# A nanobody against a Campylobacter acyl-CoA thioesterase

A phenylalanine on a loop, surrounded by leucines and isoleucines and close to a β-strand, is the landmark of this site on a Campylobacter acyl-CoA thioesterase. The binder is a 118-residue nanobody. All structures and verdicts here come from prediction, and none from a measurement of binding.

Target sequence: MNEYDESLQDIGLIDSAEIFQGLLNIPATINSTLCGGIVDMKPNYAKTTLMTSNEMVFDDEKLVHGGFIFGAAEWAAHVAINTLHSVTIGAKVNLYAPAKVGDMVEFEAHAYYEESKKREVKVIGTIKEIKIFEGTYQIVVLEEHIFRLQQRKMTSDESQQ

Starting nanobody: QVQLVESGGGLVQAGGSLRLSCAASGSISSILVMGWYRQAPGKERELVAAIMISSGLTYYADSVKGRFTISRDNAKNTVYLQMNSLKPEDTAVYYCAALKGGSRLAYWGQGTQVTVSS

Predicted starting complex, target first:
């Protein structure tokens, strides 16, 4: 190892969920291999991409299981909101066309304000500019983590499953 | 596989200006965010300013708002920090950082010293 490798290893490596906090206010712990990587963000908008892989296969023909498309679109929706404590409470989705393992799905999410804490986010998924997915996610923005809110209301402890 | 090279640091009197540069090279096509951190002796490293590479959306720490401006030259894969109205408390090593859109780990430069004398 030479001296210049030190810049990647030793200057207080920030592998925390909070790098660039203030600009990126989303959890860093999401599995981007399963949920997609962020391409761009701005207020109420996100663009993400999912490279579909064999971990997502439904059958021998390499059909991608639709749950992974739903999950990646949901991630794009939360990225568009860009808050620390957002929770999905509902969704309506349509899957217009299948994805095959190896396809790259691009998601564009647009967030709309209807009330101060409740957000509606519309997400379009495409493969090579052809729409394959459309979803509308209902997401609430909380002032603190939902598990902390649950503790304040004296609810039962959740099982770790 | 991303290399970040800072330049532009130095000694300046309070009230003065400096412009820092950070040139990115290597596997740079997936960089989502670039920005600047600083670390003063005995203090924790703090975020100063950041910019989304594609949209140009910016962030500034409260302590530098109105005095510092971050910008990007897409053709040169370089971000700049224009530092005006410098104060002694801005004295620190300034580090460039970059984050790829699917990564939890940032790439860091080696840092450049900024010293503001009263």
């Amino acid at each position: 190892m030479n001296e210049y490798d030190e810049s990647l290893q030793d200057i207080g490596l920030i592998d925390s969920a909070e790098i660039f906090q203030g600009l990126l206010n989303i959890p860093a712990t999401i599995n981007s291999t399963l949920c997609g990587g962020i391409v761009d963000m701005k207020p109420n908008y996100a663009k993400t991409t999912l490279m579909t892989s064999n971990e997502m296969v439904f059958d021998d023909e390499k059909l991608v299981h639709g749950g992974f498309i739903f999950g990646a679109a949901e991630w794009a929706a939360h990225v568009a909101i860009n808050t620390l404590h957002s929770v999905t409470i509902g969704a309506k989705v349509n899957l217009y066309a299948p994805a095959k393992v190896g396809d790259m799905v691009e998601f564009e999410a647009h967030a709309y304000y209807e009330e101060s804490k409740k957000r509606e986010v519309k997400v379009i998924g495409t493969i090579k500019e052809i729409k394959i997915f459309e979803g509308t996610y209902q997401i609430v923005v909380l002032e603190e983590h939902i598990f902390r809110l649950q503790q304040r209301k004296m609810t039962s402890d959740e099982s770790q499953q | 596989q991303v290399q970040l090279v800072e330049s532009g640091g130095g000694l300046v009197q309070a009230g003065g200006s400096l412009r820092l540069s950070c040139a990115a090279s290597g596997s740079i096509s997936s960089i989502l965010v670039m920005g600047w951190y600083r670390q003063a002796p005995g203090k924790e490293r703090e975020l100063v300013a950041a910019i989304m590479i594609s949209s140009g959306l910016t962030y500034y720490a409260d302590s530098v708002k109105g005095r510092f401006t971050i910008s990007r030259d897409n053709a040169k894969n370089t971000v700049y920090l224009q530092m005006n109205s410098l104060k002694p408390e801005d004295t620190a090593v300034y580090y460039c950082a970059a984050l790829k859109g699917g990564s939890r780990l940032a790439y860091w430069g080696q840092g450049t010293q900024v010293t503001v004398s009263s």

Numbering runs sequentially along each chain and follows no antibody scheme. The phenylalanine is target F20, and the strand runs from target G37 to K42. Each design is compared with the parent, meaning the best sequence so far.

## CDR3 and the rim of CDR2

Q: What does Y107→D do in the binder's CDR3?

A: It is computed to be strongly unfavorable. Neither side chain touches the target steadily, so direct contacts do not explain the result. The interface shifts elsewhere: binder Y37 leaves target F20 and hydrogen-bonds to the backbone of I19 instead, binder S55 loses its backbone bond to target D40, and binder L99 gains target S16. The tyrosine may help hold CDR3 in shape.

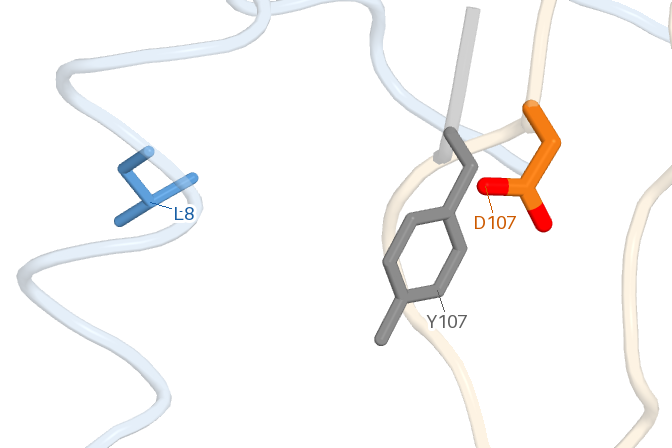
Y107→D near target L8, with the old side chain in gray, the new one in orange and target residues in blue. These views use one predicted model apiece and draw its polar contacts as dashes; the discussion ignores those that don't recur across predictions.

Q: How does the nanobody fare with S55→G in CDR2 and L99→P in CDR3?

A: The pair is computed to be highly unfavorable, and no reliable complex emerges. In the parent, S55 hydrogen-bonds to target D40 and the backbone of M41, while L99 lies against target I19 and F20. Glycine removes the hydroxyl, and proline shortens a hydrophobic contact and constrains the backbone. Either could be responsible.

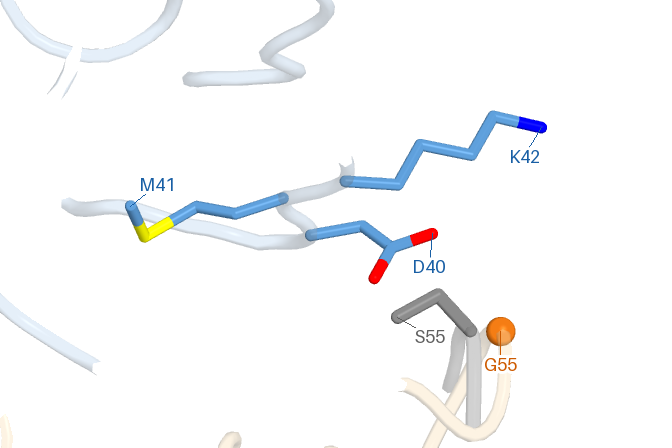
S55→G, laid onto the parent's pose beside target D40, M41 and K42.

Q: What about S55→T together with G102→R in CDR3?

A: This design is also computed to be strongly unfavorable, with its docking left uncertain. Threonine keeps the hydroxyl but adds a methyl beside target D40. Arginine brings length and charge to a spot where glycine's backbone bonds to target S32. Their effects cannot be separated here.

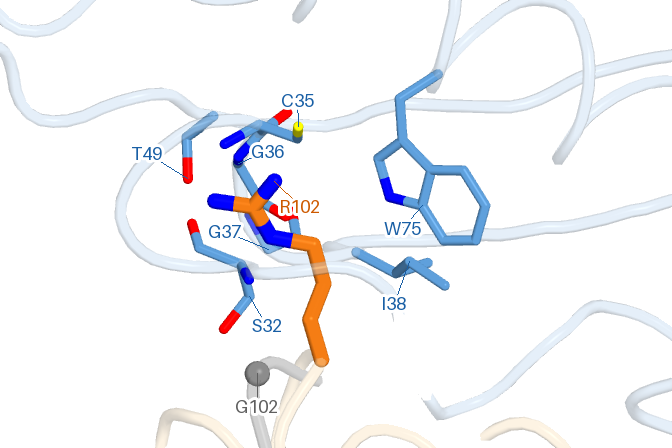
G102→R, superposed on the parent's pose among target S32, G37, I38 and their neighbors.

## The floor under F20 and the edges of the strand

Q: What happens with A50→R at the base of CDR2?

A: The substitution is computed to be very unfavorable, and the nanobody finds no convincing placement. Binder A50 forms part of the floor under target F20. Arginine probably crowds the ring and buries a charge in nonpolar surroundings.

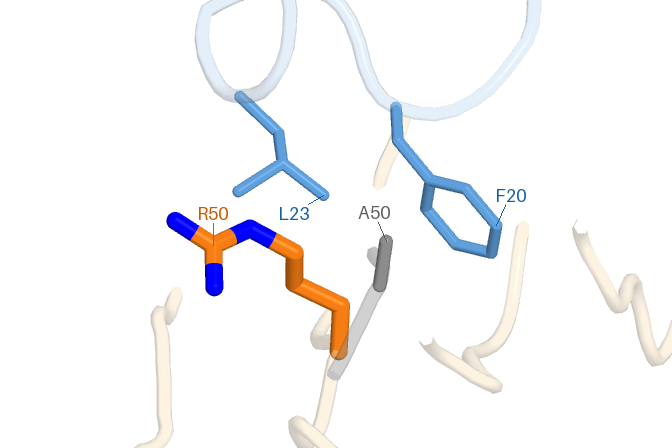
A50→R next to target F20 and L23.

Q: What does S55→I do on its own?

A: Alone, it is computed to be strongly unfavorable, leaving no dependable model of the complex. Isoleucine cannot make serine's side-chain hydrogen bonds at target D40 and M41. Taken with the glycine and threonine designs, this suggests a need for a small, unbranched hydroxyl side chain, although only isoleucine is tested alone.

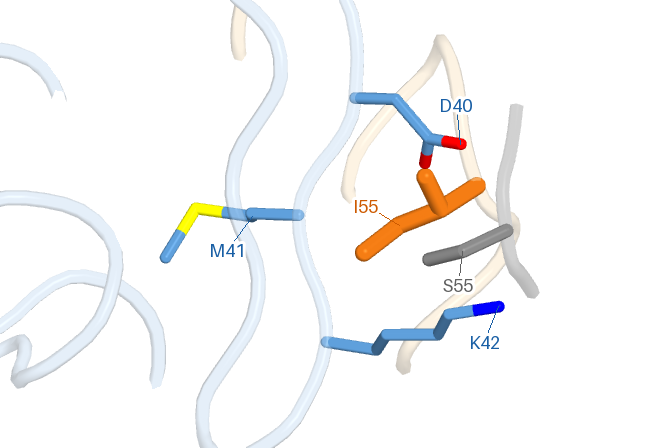
S55→I beside target D40, M41 and K42.

Q: How do G102→F and L105→V work out in CDR3?

A: Together they are computed to be favorable, and this design becomes the parent. Binder F102 keeps the backbone hydrogen bond to target S32 and adds a contact with target G37. Since glycine has no side chain, it can offer a flat surface for a ring. Binder V105 gives up leucine's contacts with target L13 and D15. The ring is a plausible source of the gain, but neither substitution is isolated.

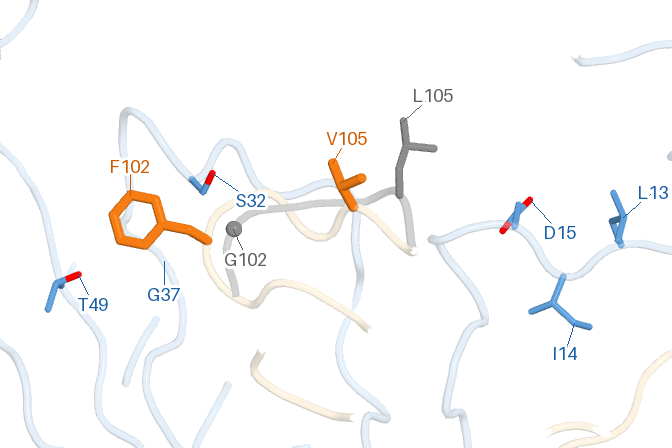
G102→F and L105→V, with target L13, D15, S32 and G37 among the residues shown.

## The hydrophobic patch from F20 to L24

Q: What comes of A97→W at the start of CDR3?

A: It is computed to be highly unfavorable, and the prediction settles on no clear binding mode. Like A50, binder A97 lies against target F20. Tryptophan is hydrophobic, but it likely fills the space that the target's ring needs.

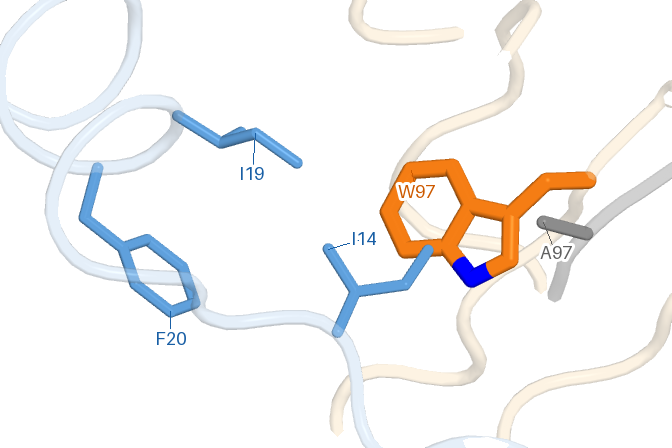
A97→W near target I14, I19 and F20.

Q: And Y59→L in CDR2?

A: Leucine here is computed to be strongly unfavorable, with no trustworthy docking. The parent's tyrosine covers target G22 and L23. A shorter, branched side chain probably cannot follow that stretch of loop as a flat ring does.

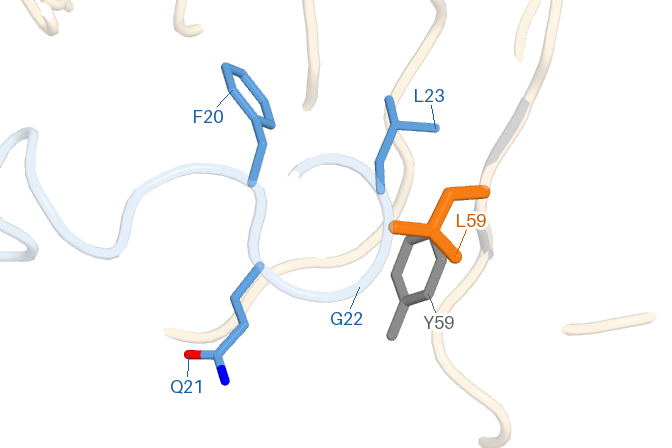
Y59→L, overlaid on the parent's pose along target F20, Q21, G22 and L23.

Q: How does the design respond to M52→E in CDR2?

A: The change is computed to be very unfavorable, and the complex becomes uncertain. Binder M52 nestles among target L23, L24 and M41. Glutamate would be costly to bury among those nonpolar groups, and nearby target D40 may repel it.

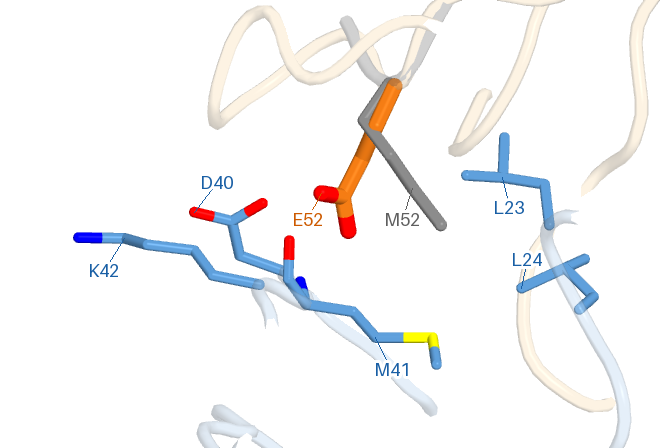
M52→E, laid onto the parent's pose near target L23, L24, D40 and M41.

## CDR1 and its partners in the other loops

Q: What follows from L32→F in CDR1 with A98→L in CDR3?

A: The combination is computed to be strongly unfavorable and yields no credible pose. In the parent, binder L32 fits against target L24, I38 and D40, while binder A98 only grazes target F20. Both substitutions add bulk, so crowding at either position is possible.

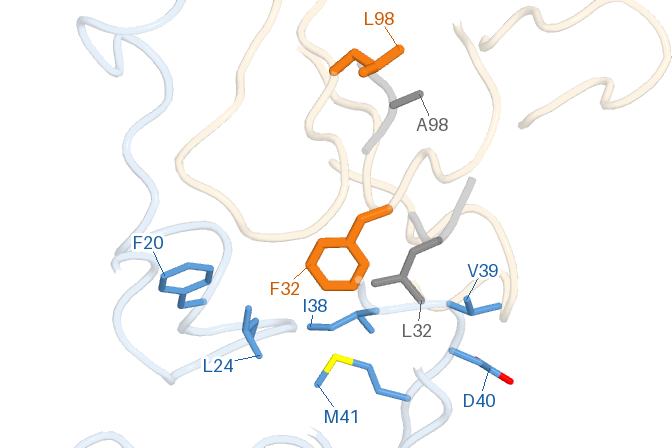
L32→F and A98→L, with target F20, L24, I38 and D40 among the residues drawn.

Q: What if L32→H is paired with F102→K?

A: This pair is computed to be highly unfavorable too, with no well-defined complex. Histidine puts a polar ring where leucine meets target L24 and I38. Lysine replaces the aromatic face on target G37 with a flexible, charged chain. Both basic residues tried at binder position 102 appear in poor designs, but always with another substitution.

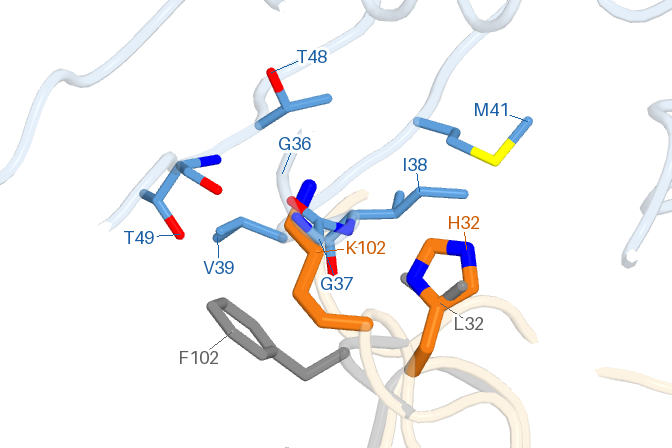
F102→K and L32→H, superposed on the parent's pose near target G36, G37, I38 and V39.

Q: Where do G35→L in CDR1 and S54→G in CDR2 lead?

A: They are computed to be strongly unfavorable, and the nanobody's position is unresolved. Binder G35 just brushes target F20, so leucine may intrude on the ring's space. Glycine at 54 removes serine's hydrogen bond and side-chain contact with target D40. The blame cannot be assigned to either.

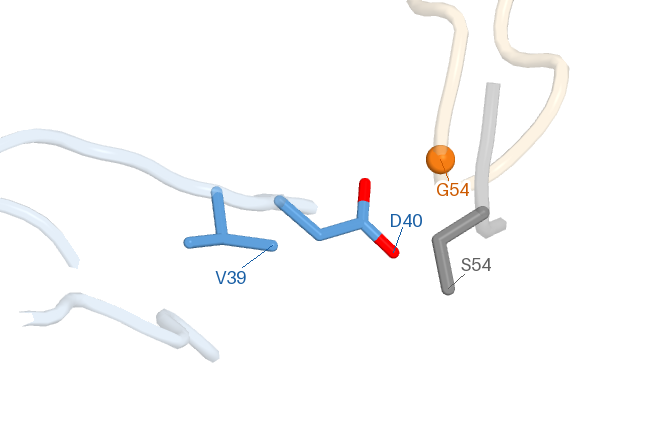
S54→G beside target V39 and D40.

Q: What is the effect of M34→F in CDR1 plus R104→F in CDR3?

A: The result is computed to be very unfavorable, again without a reliable docking. Binder M34 hardly meets target F20 and typically points into the nanobody's core, which a ring could disturb. In the parent, R104 hydrogen-bonds to the backbone of target P27 and rests on A28. Phenylalanine has no side-chain donor to keep that bond. Either change may matter.

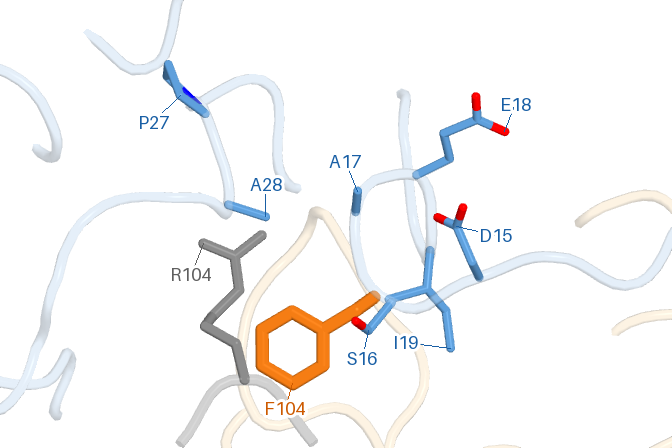
R104→F, overlaid on the parent's pose near target D15 through I19, P27 and A28.

## The base of CDR3 and the outer face of CDR2

Q: What does A98→T do by itself?

A: It is computed to be unfavorable. Threonine only skims target I19 and F20. Binder S55 gains a hydrogen bond to target D40 and binder A106 gains target I19, but binder A97 loses target F20 and binder V33 loses target L23. The branched side chain may nudge its neighbors out of place.

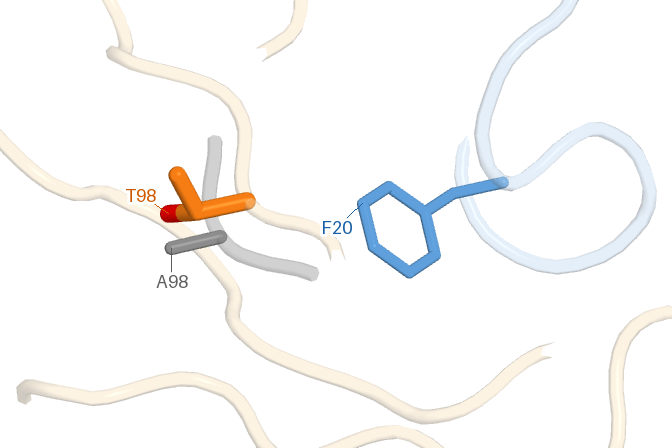
A98→T near target F20.

Q: How does L57→W fare in CDR2?

A: Tryptophan is computed to be favorable, and the design becomes the new parent. Leucine touches target L23 and P43, whereas the indole keeps both and extends over M41 and K42. Binder S55 also gains a hydrogen bond to target D40, though binder L32 and V33 lose target L24 and L23, respectively. This edge seems to have room for a broad ring, which can cover the nonpolar parts of methionine, lysine and proline.

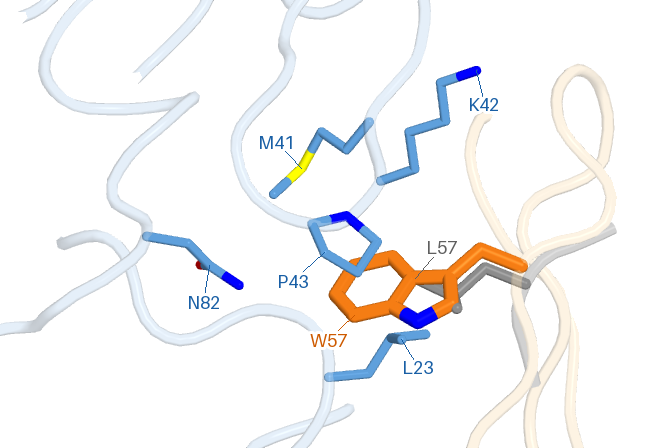
L57→W with target L23, M41, K42, P43 and N82.

Q: What about A98→V?

A: Valine is computed to be strongly unfavorable, and no pose can be trusted. The parent's alanine makes only glancing contact with target F20. Threonine, valine and, in a pair, leucine all do worse here, so size is a likelier problem than polarity, perhaps through the shape of the CDR3 base.

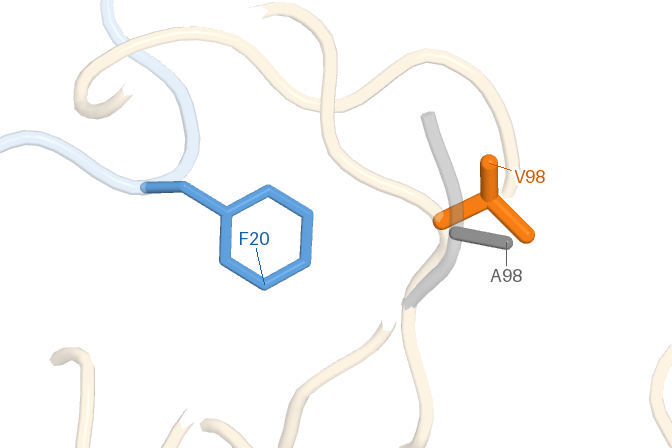
A98→V, laid onto the parent's pose near target F20.

Q: What happens when V33→A in CDR1 accompanies S54→I in CDR2?

A: The pair is computed to be favorable and is carried forward as the parent. Binder A33 still meets target F20, with less bulk. Binder I54 stays against target D40 but loses serine's hydrogen bond, so that bond appears dispensable in this setting. The contacts do not explain the gain, and neither substitution can take the credit alone.

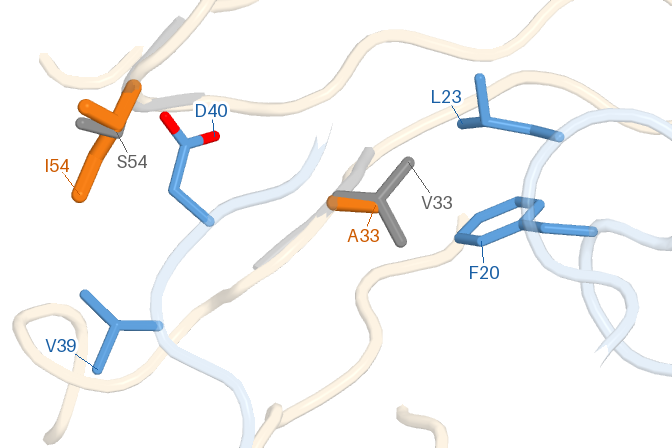
S54→I and V33→A with target F20, L23, V39 and D40.

Q: What does I54→R change?

A: It is computed to be roughly neutral, so the parent keeps isoleucine. Arginine retains the contact with target D40, reaches V39 and hydrogen-bonds to the V39 backbone. Despite the opposite charges, no salt bridge to D40 appears. The cost of ordering a long side chain may offset the added contacts.

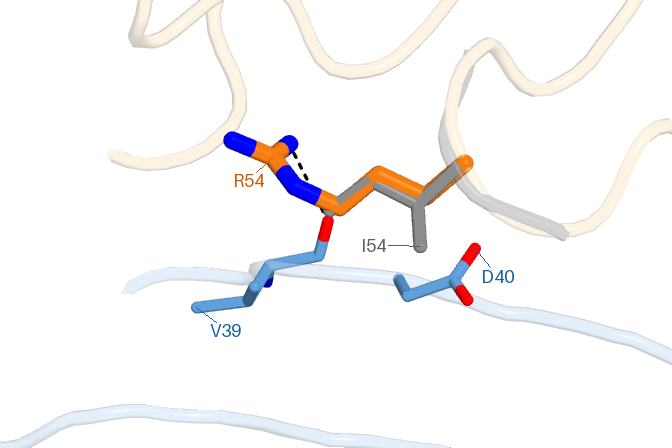
I54→R beside target V39 and D40.

## The whole interface

The best design carries V33→A, S54→I, L57→W, G102→F and L105→V. It is computed to be much more favorable than the starting nanobody, and its interface is predicted with confidence.

Final nanobody: QVQLVESGGGLVQAGGSLRLSCAASGSISSILAMGWYRQAPGKERELVAAIMIISGWTYYADSVKGRFTISRDNAKNTVYLQMNSLKPEDTAVYYCAALKGFSRVAYWGQGTQVTVSS

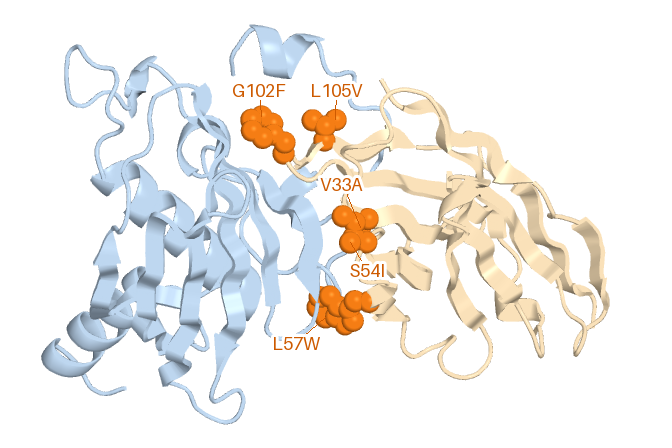
The final complex, with the target in pale blue, the binder in pale orange and side chains that differ from the start as orange spheres.

The predictions favor a nonpolar cradle for target F20, with small residues at binder positions 33, 50 and 97, walled by binder Y37, L47 and L99. Binder M52 and Y59 cover the patch around target L23, and binder W108 covers target I11, I14 and I19.

Along the target's strand, they favor serine at binder position 55 for hydrogen bonds to D40 and M41, with the backbone of binder G101 bonded to target I38. Aromatic rings suit the margins: binder W57 spans target M41 to P43, and binder F102, introduced with V105, lies over target S32, T33 and G37. Position 54 accepts either isoleucine or arginine.

The models argue against bulk at binder positions 50, 97 and 98, charge at 50 or 52, and trading Y59 for leucine. They also favor keeping Y107, even though it makes no steady contact with the target.